# Shaping a helical minibinder against riboflavin synthase

A phenylalanine on a strand marks this site on riboflavin synthase from Candidatus Magasanikbacteria, along with a glycine-rich loop and a helix lined with valines and methionines. The binder has 74 residues and two helices. All structures and outcomes here are predicted by a model, and none has been measured.

Target sequence: MFSGIIQSIVPVSSFQKNDHGATLTLHFTDELLHDLKIGASVSVAGVCLTVVNIADNEVSFDLSNETLNLTTLGAVNIGDDVNIERSIYVGDEIGGHLLSGHVHGIATLLEKQEDGMYRFQLPEDLKKFVFEKGFIALDGVSLTVVDYDKESGAFLVAFIPETLRTTTFGNVEIGDRVHVEVDQQTRAVVETVERMMSAIA

Starting binder: SELARRQKTELMALFAGTTEQMLDLQDGMQRLIDTQQAKGYLTPAERAEMRDLRQAFNELHAEFHRQAEAILNQ

In silico complex, binder last:
Amino acid sequence: MFSGIIQSIVPVSSFQKNDHGATLTLHFTDELLHDLKIGASVSVAGVCLTVVNIADNEVSFDLSNETLNLTTLGAVNIGDDVNIERSIYVGDEIGGHLLSGHVHGIATLLEKQEDGMYRFQLPEDLKKFVFEKGFIALDGVSLTVVDYDKESGAFLVAFIPETLRTTTFGNVEIGDRVHVEVDQQTRAVVETVERMMSAIA
Amino acid sequence: SELARRQKTELMALFAGTTEQMLDLQDGMQRLIDTQQAKGYLTPAERAEMRDLRQAFNELHAEFHRQAEAILNQ
């Protein structure tokens, strides 16, 4: 479980594909390594991954073929930066909104405006789960939807300067793809309404 | 049927009202999230406010569920 408050940006050290997926290795800071154990959950660009090896500052994760197909992690290059958040316990202090680290889809950066306002394209199947003023997570960063065109699926978020300095969003380019997790509680309400509408028919 | 049409209309009205209230609560939570991102912590009073907002959100979700069940069981 995660809060959507990024602890650090770290670079990709290696990426090795195999028959069952891939092994992703990241270079962690000493601070991020503190008390990190094999078997711990880590949000990597909003994707919940399990630590399978730690050697000095090199932390490795196994990616399933499903993860490679559903996320951008299958296309990383050595030296690419990714957002990192270590898992929190239920009942711990929560700085953002609650995140599972389950990616629901991919958004594309359409436009950078002044004052940290960035516009993204949402995939069709996620449009119903997004609302103006609602929560959304992009690459593991907890954000609020500032403006939303439900017909097109284009939405605007505001990055405060601290978020741009401390996350990969300080370096994104138009056309870049980012992971989306829609708000869990909003999704629950939408799915409840859909289920009950079907039962009424 | 007429009943099915009324139930769907009432459920959509409930959904719209619930969504509006949820978004108001989320706006309050966002102010605290922005505060924590800017300074790195919340004060005890700010943490209490966050807990109160989350409790209000849970109560809203429970009320939504009760009213939706009542509409379905007409």

Each mutant makes two substitutions in the current lead, the best binder so far, and is compared with it. The starting binder holds that place first.

## Gln7Leu and Phe64Thr

Binder Gln7, on the first helix, rests against target Ile200, while Phe64, on the second, covers target Val189, Thr192 and Val193. What happens with leucine and threonine in their places?

The mutant ranks lower, and the model cannot place it reliably. Threonine is probably too small to cover that largely nonpolar patch, though either substitution could be responsible.

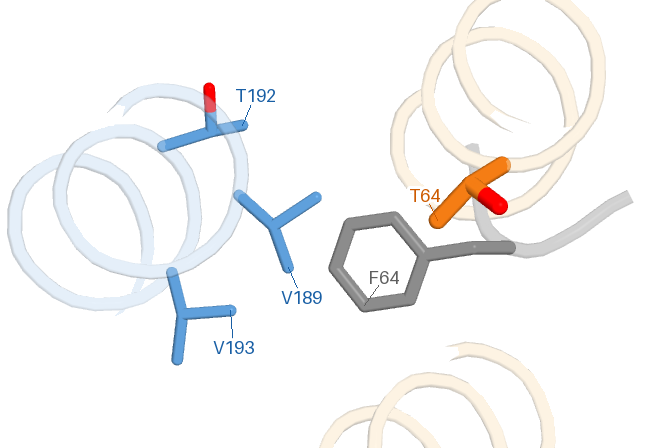
Phe64Thr, with the old side chain in gray, the new in orange, and target Val189, Thr192 and Val193 in blue. These views use one predicted model apiece and draw its polar contacts as dashes; the text goes by what most predictions agree on, which may be fewer bonds.

## Gln7Ile and Leu11Tyr

Binder Leu11 nestles among target Val193, Met196 and Met197. How does tyrosine fare there, with isoleucine replacing Gln7 beside target Ile200?

By the model, binding is less likely, and no dependable pose emerges. Tyrosine may bring too much bulk, along with a hydroxyl, into a greasy spot.

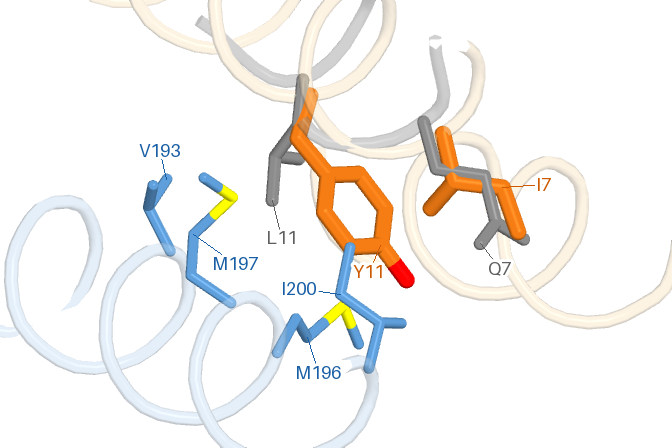
Leu11Tyr and Gln7Ile beside target Val193, Met196, Met197 and Ile200.

## Ala4Val and Leu23Glu

On the first helix, Ala4 grazes target Ile200, and Leu23 leans on target Phe131 and Lys133. What do valine and glutamate do here?

They rank lower, with the binder's placement uncertain. Glutamate could in principle pair with lysine, but leucine likely suits the aromatic ring and the lysine's carbon chain better.

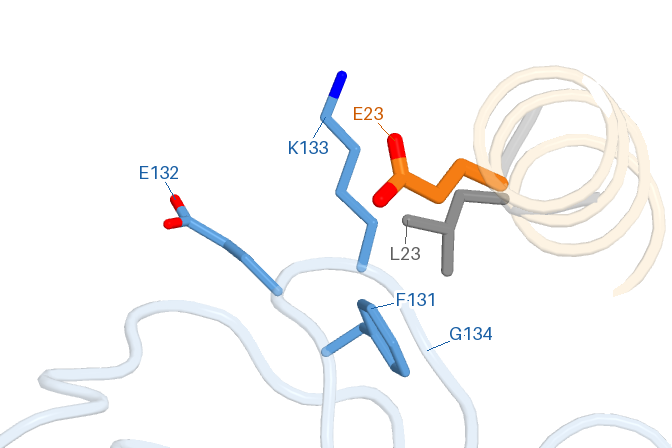
Leu23Glu near target Phe131, Glu132, Lys133 and Gly134.

## Thr19Ile and Asp27Gln

Binder Thr19 touches target Phe131, while Asp27, two turns along, has no steady partner. What follows when they become isoleucine and glutamine?

This mutant ranks far higher and becomes the current lead. Ile19 keeps the Phe131 contact, and Gln27 reaches target Lys133. Binder Thr18 and His61 also gain contacts with target Val189 and Gln185, respectively. Isoleucine plausibly offers the ring a better nonpolar surface, and glutamine reaches farther than aspartate, but their contributions cannot be separated.

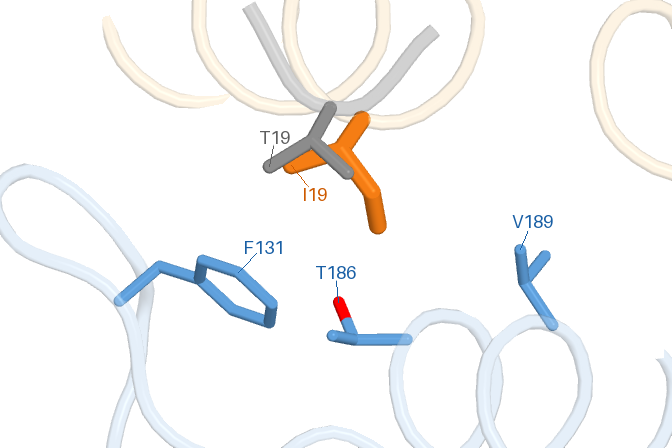
Thr19Ile with target Phe131, Thr186 and Val189.

## Leu42Val and Phe64Trp

Leu42, in the binder's loop, makes no lasting target contact. What if it becomes valine while tryptophan replaces Phe64 over target Val189, Thr192 and Val193?

The ranking hardly moves, so the lead stays. Trp64 covers the same residues, and Val42 brushes target Glu93. Binder Gln30 shifts its hydrogen bond from target Thr144 to the Ser142 backbone. The patch under position 64 seems to accept either large ring.

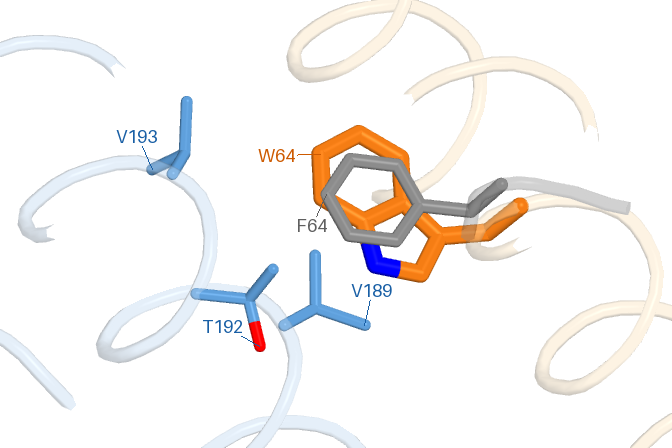
Phe64Trp with target Val189, Thr192 and Val193.

## Lys8Tyr and Ile19Glu

Binder Lys8 lies along target Met197 and Ile200, and Ile19 meets target Phe131. How do tyrosine and glutamate compare?

The model finds this mutant far less likely to bind and settles on no clear pose. A charge against Phe131 is a plausible cost, although Tyr8 may contribute.

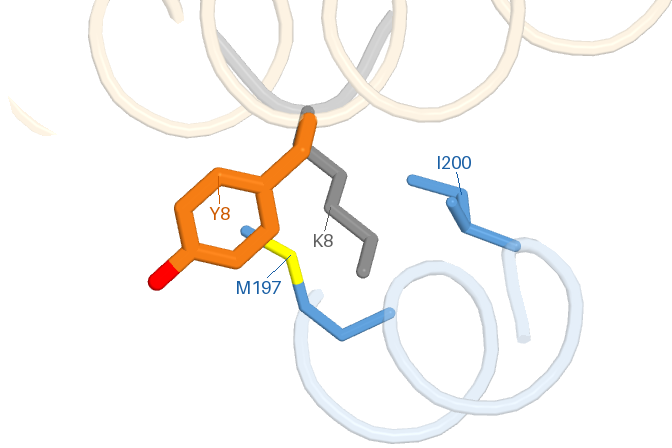
Lys8Tyr beside target Met197 and Ile200.

## Gln7Tyr and Phe15Leu

Binder Phe15 spans Val189, Val190 and Val193 on the target helix. What comes of leucine there, plus tyrosine for Gln7 next to target Ile200?

The pair ranks far lower. Both new residues keep the old partners, but binder Leu11 loses target Val193. Leucine may fill the space less fully than phenylalanine, though the contacts hardly explain so large a drop.

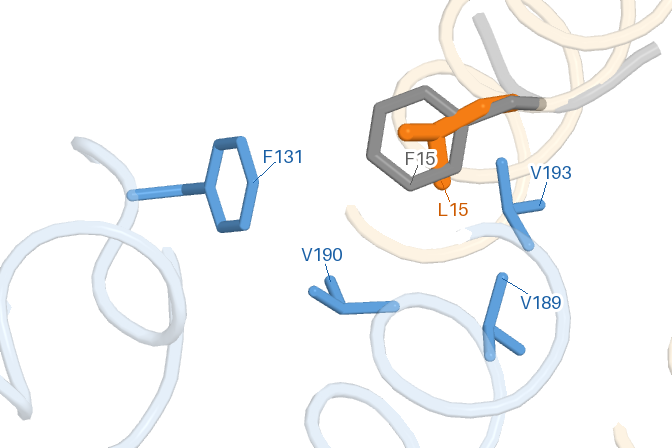
Phe15Leu among target Phe131, Val189, Val190 and Val193.

## Gln7Val and Ile33Leu

Binder Gln7 adjoins target Ile200, and Ile33 sits against target Gly95, Gly96 and Phe135. Does switching to valine and leucine matter?

Predicted binding becomes far less likely. Val7 still meets Ile200, but Leu33 keeps only the glycines, and binder Leu11 again loses target Val193. A side chain branched near the backbone may fit this loop better, though Val7 could share the blame.

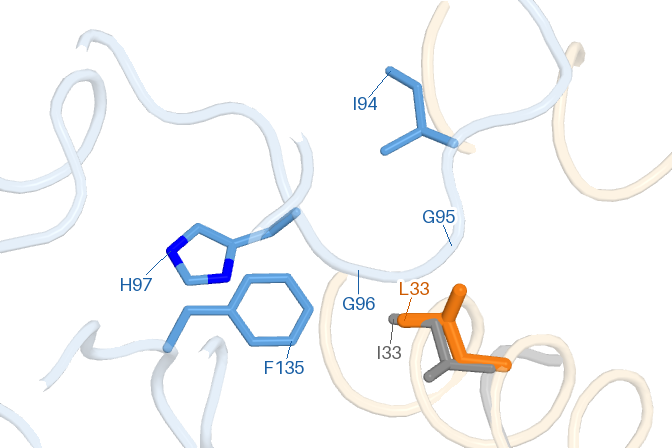
Ile33Leu with target Ile94, Gly95, Gly96, His97 and Phe135.

## Ala4Trp and Phe64Val

Binder Ala4 skims target Ile200 and Ala201, while Phe64 covers target Val189, Thr192 and Val193. What if the first grows to tryptophan and the second shrinks to valine?

The mutant ranks far lower and has no trustworthy pose. Alongside the threonine and tryptophan results, this suggests that position 64 needs a broad side chain, although Trp4 might also interfere.

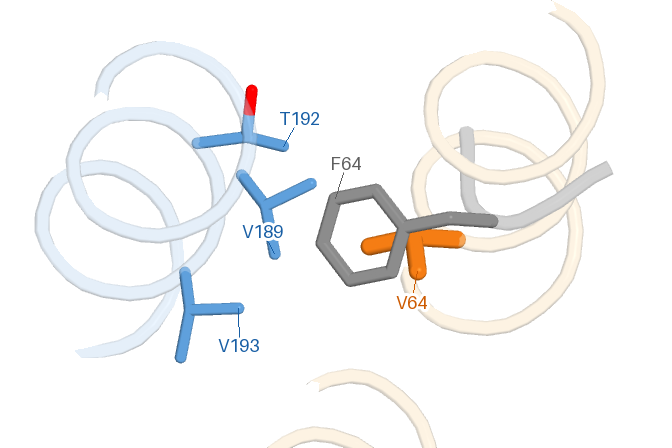
Phe64Val facing target Val189, Thr192 and Val193.

## Met12Gly and Ala68Thr

Binder Met12 contacts target Met197, and Ala68, on the second helix, contacts target Met196. How do glycine and threonine fare?

They rank below the lead. Thr68 retains Met196, but Gly12 scarcely reaches Met197. Binder Met29 loses target Phe135, and binder His65 loses target Thr192. Glycine removes nonpolar surface and probably loosens the helix.

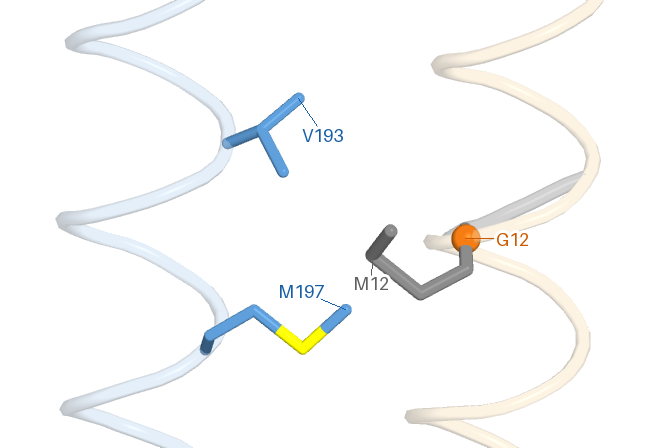
Met12Gly near target Val193 and Met197.

## His61Met and Leu72Lys

On the second helix, His61 hydrogen-bonds to target Gln185, and Leu72 rests on target Ile200. What do methionine and lysine change?

This mutant ranks higher and takes over as the current lead. Met61 lies against target Gln185 and Val189, while Lys72 only grazes target Met196. Binder Gln27 gains a hydrogen bond to the target's Lys133 backbone, as Gln30 loses its bond to target Thr144. Nonpolar contact may serve position 61 better than histidine's hydrogen bond, and lysine may suit the helix end.

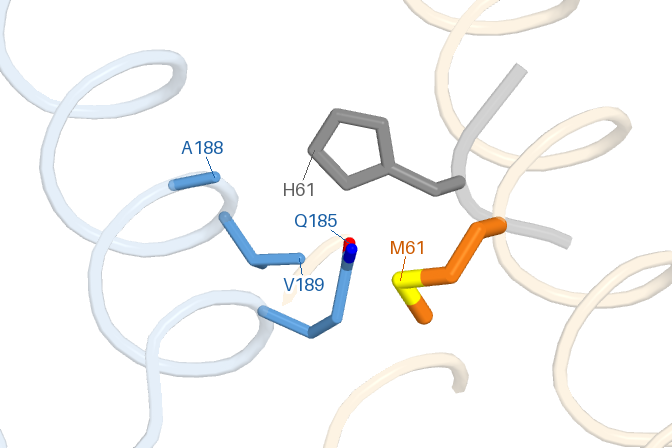
His61Met with target Gln185, Ala188 and Val189.

## Asp34Asn and Met61Val

Binder Asp34 just reaches target Ile160, and Met61 touches target Gln185 and Val189. Where do asparagine and valine leave the design?

It is more likely to bind, by the model, and both substitutions carry forward. Asn34 settles against Ile160, while Val61 keeps only Gln185. Binder Gln30 now hydrogen-bonds to the target's Ser142 backbone and touches its Leu143. Removing a charge beside Ile160 may help, and a small nonpolar residue appears sufficient at 61.

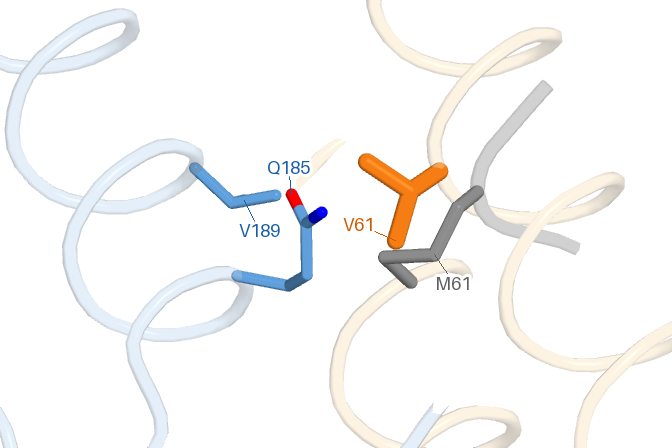
Met61Val beside target Gln185 and Val189.

## Gln26Pro and Met29Ser

Binder Gln26 hydrogen-bonds to target Asp183, Thr186 and the Phe135 backbone, whereas Met29 now has no steady partner. What is the effect of proline and serine?

The mutant falls far below the lead. Pro26 touches target Gly134 and Phe135 without those hydrogen bonds, and Ser29 brushes Phe135. Binder Gln30 also loses its bond to target Ser142. Proline likely costs twice, removing a polar anchor and distorting the first helix.

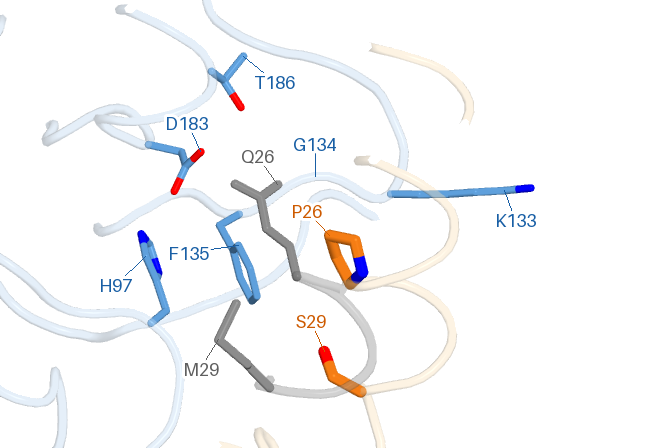
Gln26Pro and Met29Ser near target Gly134, Phe135, Asp183 and Thr186.

## Met22Ile and Arg54Leu

Binder Met22 lies across target Gln185, Thr186 and Val189, and Arg54 extends from the second helix to target Ile94, Gly95 and Leu98. How do isoleucine and leucine compare?

The model rates binding less likely. Ile22 makes only faint contact with target Thr186 and Val189, as does Leu54 with target Gly96. Both replacements seem too short to bridge the gap.

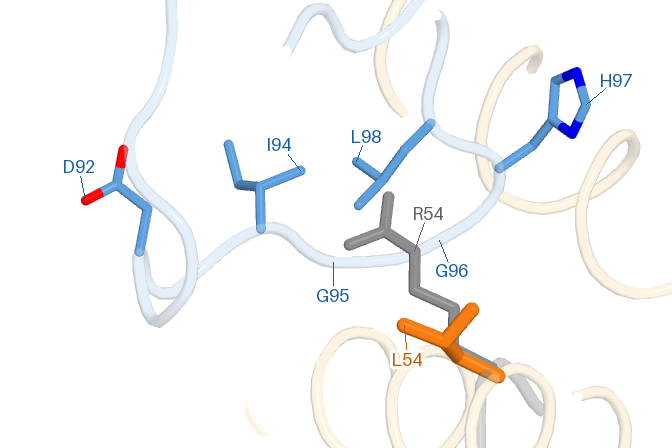
Arg54Leu by target Ile94, Gly95, Gly96 and Leu98.

## Gln7Gly and Leu11Phe

Binder Gln7 still meets target Ile200, and Leu11 sits among target Val193, Met196 and Met197. What about glycine and phenylalanine?

Together they rank far lower. Gly7 nearly loses Ile200, Phe11 keeps leucine's partners, and binder Lys72 takes over from Ala68 against target Met196. As with tyrosine, a ring may crowd position 11, but both of those mutants also replace Gln7.

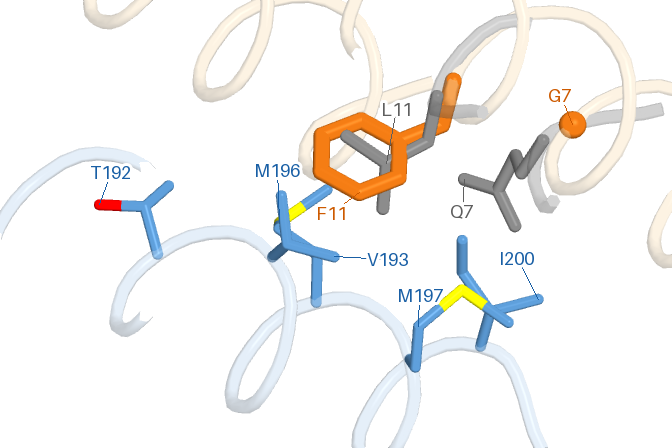
Leu11Phe and Gln7Gly with target Val193, Met196, Met197 and Ile200.

## Ile33Val and Asn34Thr

Binder Ile33 now contacts target Ile5 and Ser142, and Asn34 contacts target Ile160. What happens with valine and threonine?

The mutant ranks about level with the lead, which stays. Val33 touches target Ile5 and Gly96, and Thr34 retains Ile160. Valine branches near the backbone like isoleucine, and threonine is neutral and polar like asparagine, which may explain the tolerance.

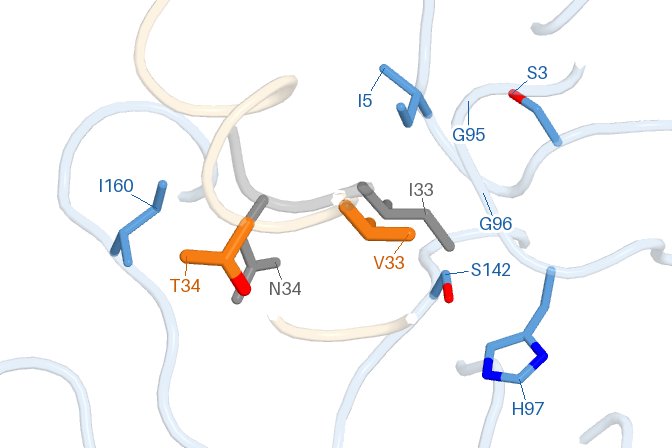
Ile33Val and Asn34Thr near target Ile5, Gly96, Ser142 and Ile160.

## The design with Thr19Ile, Asp27Gln, Asp34Asn, His61Val and Leu72Lys

The best design overall carries these five substitutions. It ranks far higher than the start, and its interface is predicted with confidence.

Final binder: SELARRQKTELMALFAGTIEQMLDLQQGMQRLINTQQAKGYLTPAERAEMRDLRQAFNELVAEFHRQAEAIKNQ

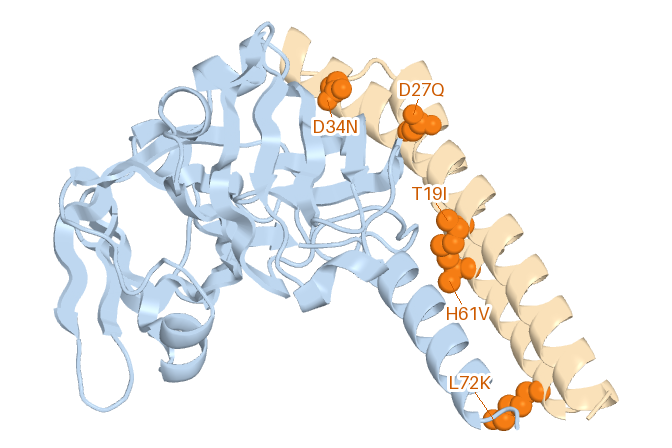
The final complex, with the target in pale blue, the binder in pale orange and side chains that differ from the start as orange spheres.

## What does this target want from a binder?

The predictions favor nonpolar cover along the target helix from Val189 to Met197: binder Leu11, Met12, Phe15 and a large aromatic at 64. They also favor aliphatic residues at binder positions 19 and 23, against target Phe131, and a nonpolar residue at 61.

Around the target's strands and loops, the preference is for neutral polar residues: binder Gln26 and Gln30 for hydrogen bonds, Gln27 for reach, and asparagine or threonine at 34. Isoleucine or valine suits position 33, and long side chains suit 22 and 54.

Because substitutions come in pairs, each preference is an inference. The predictions argue against glutamate near target Phe131, small residues at binder position 64, rings at 11, and glycine or proline in the first helix. Every mutant that replaces binder Gln7 also ranks lower, so keeping it is the cautious choice.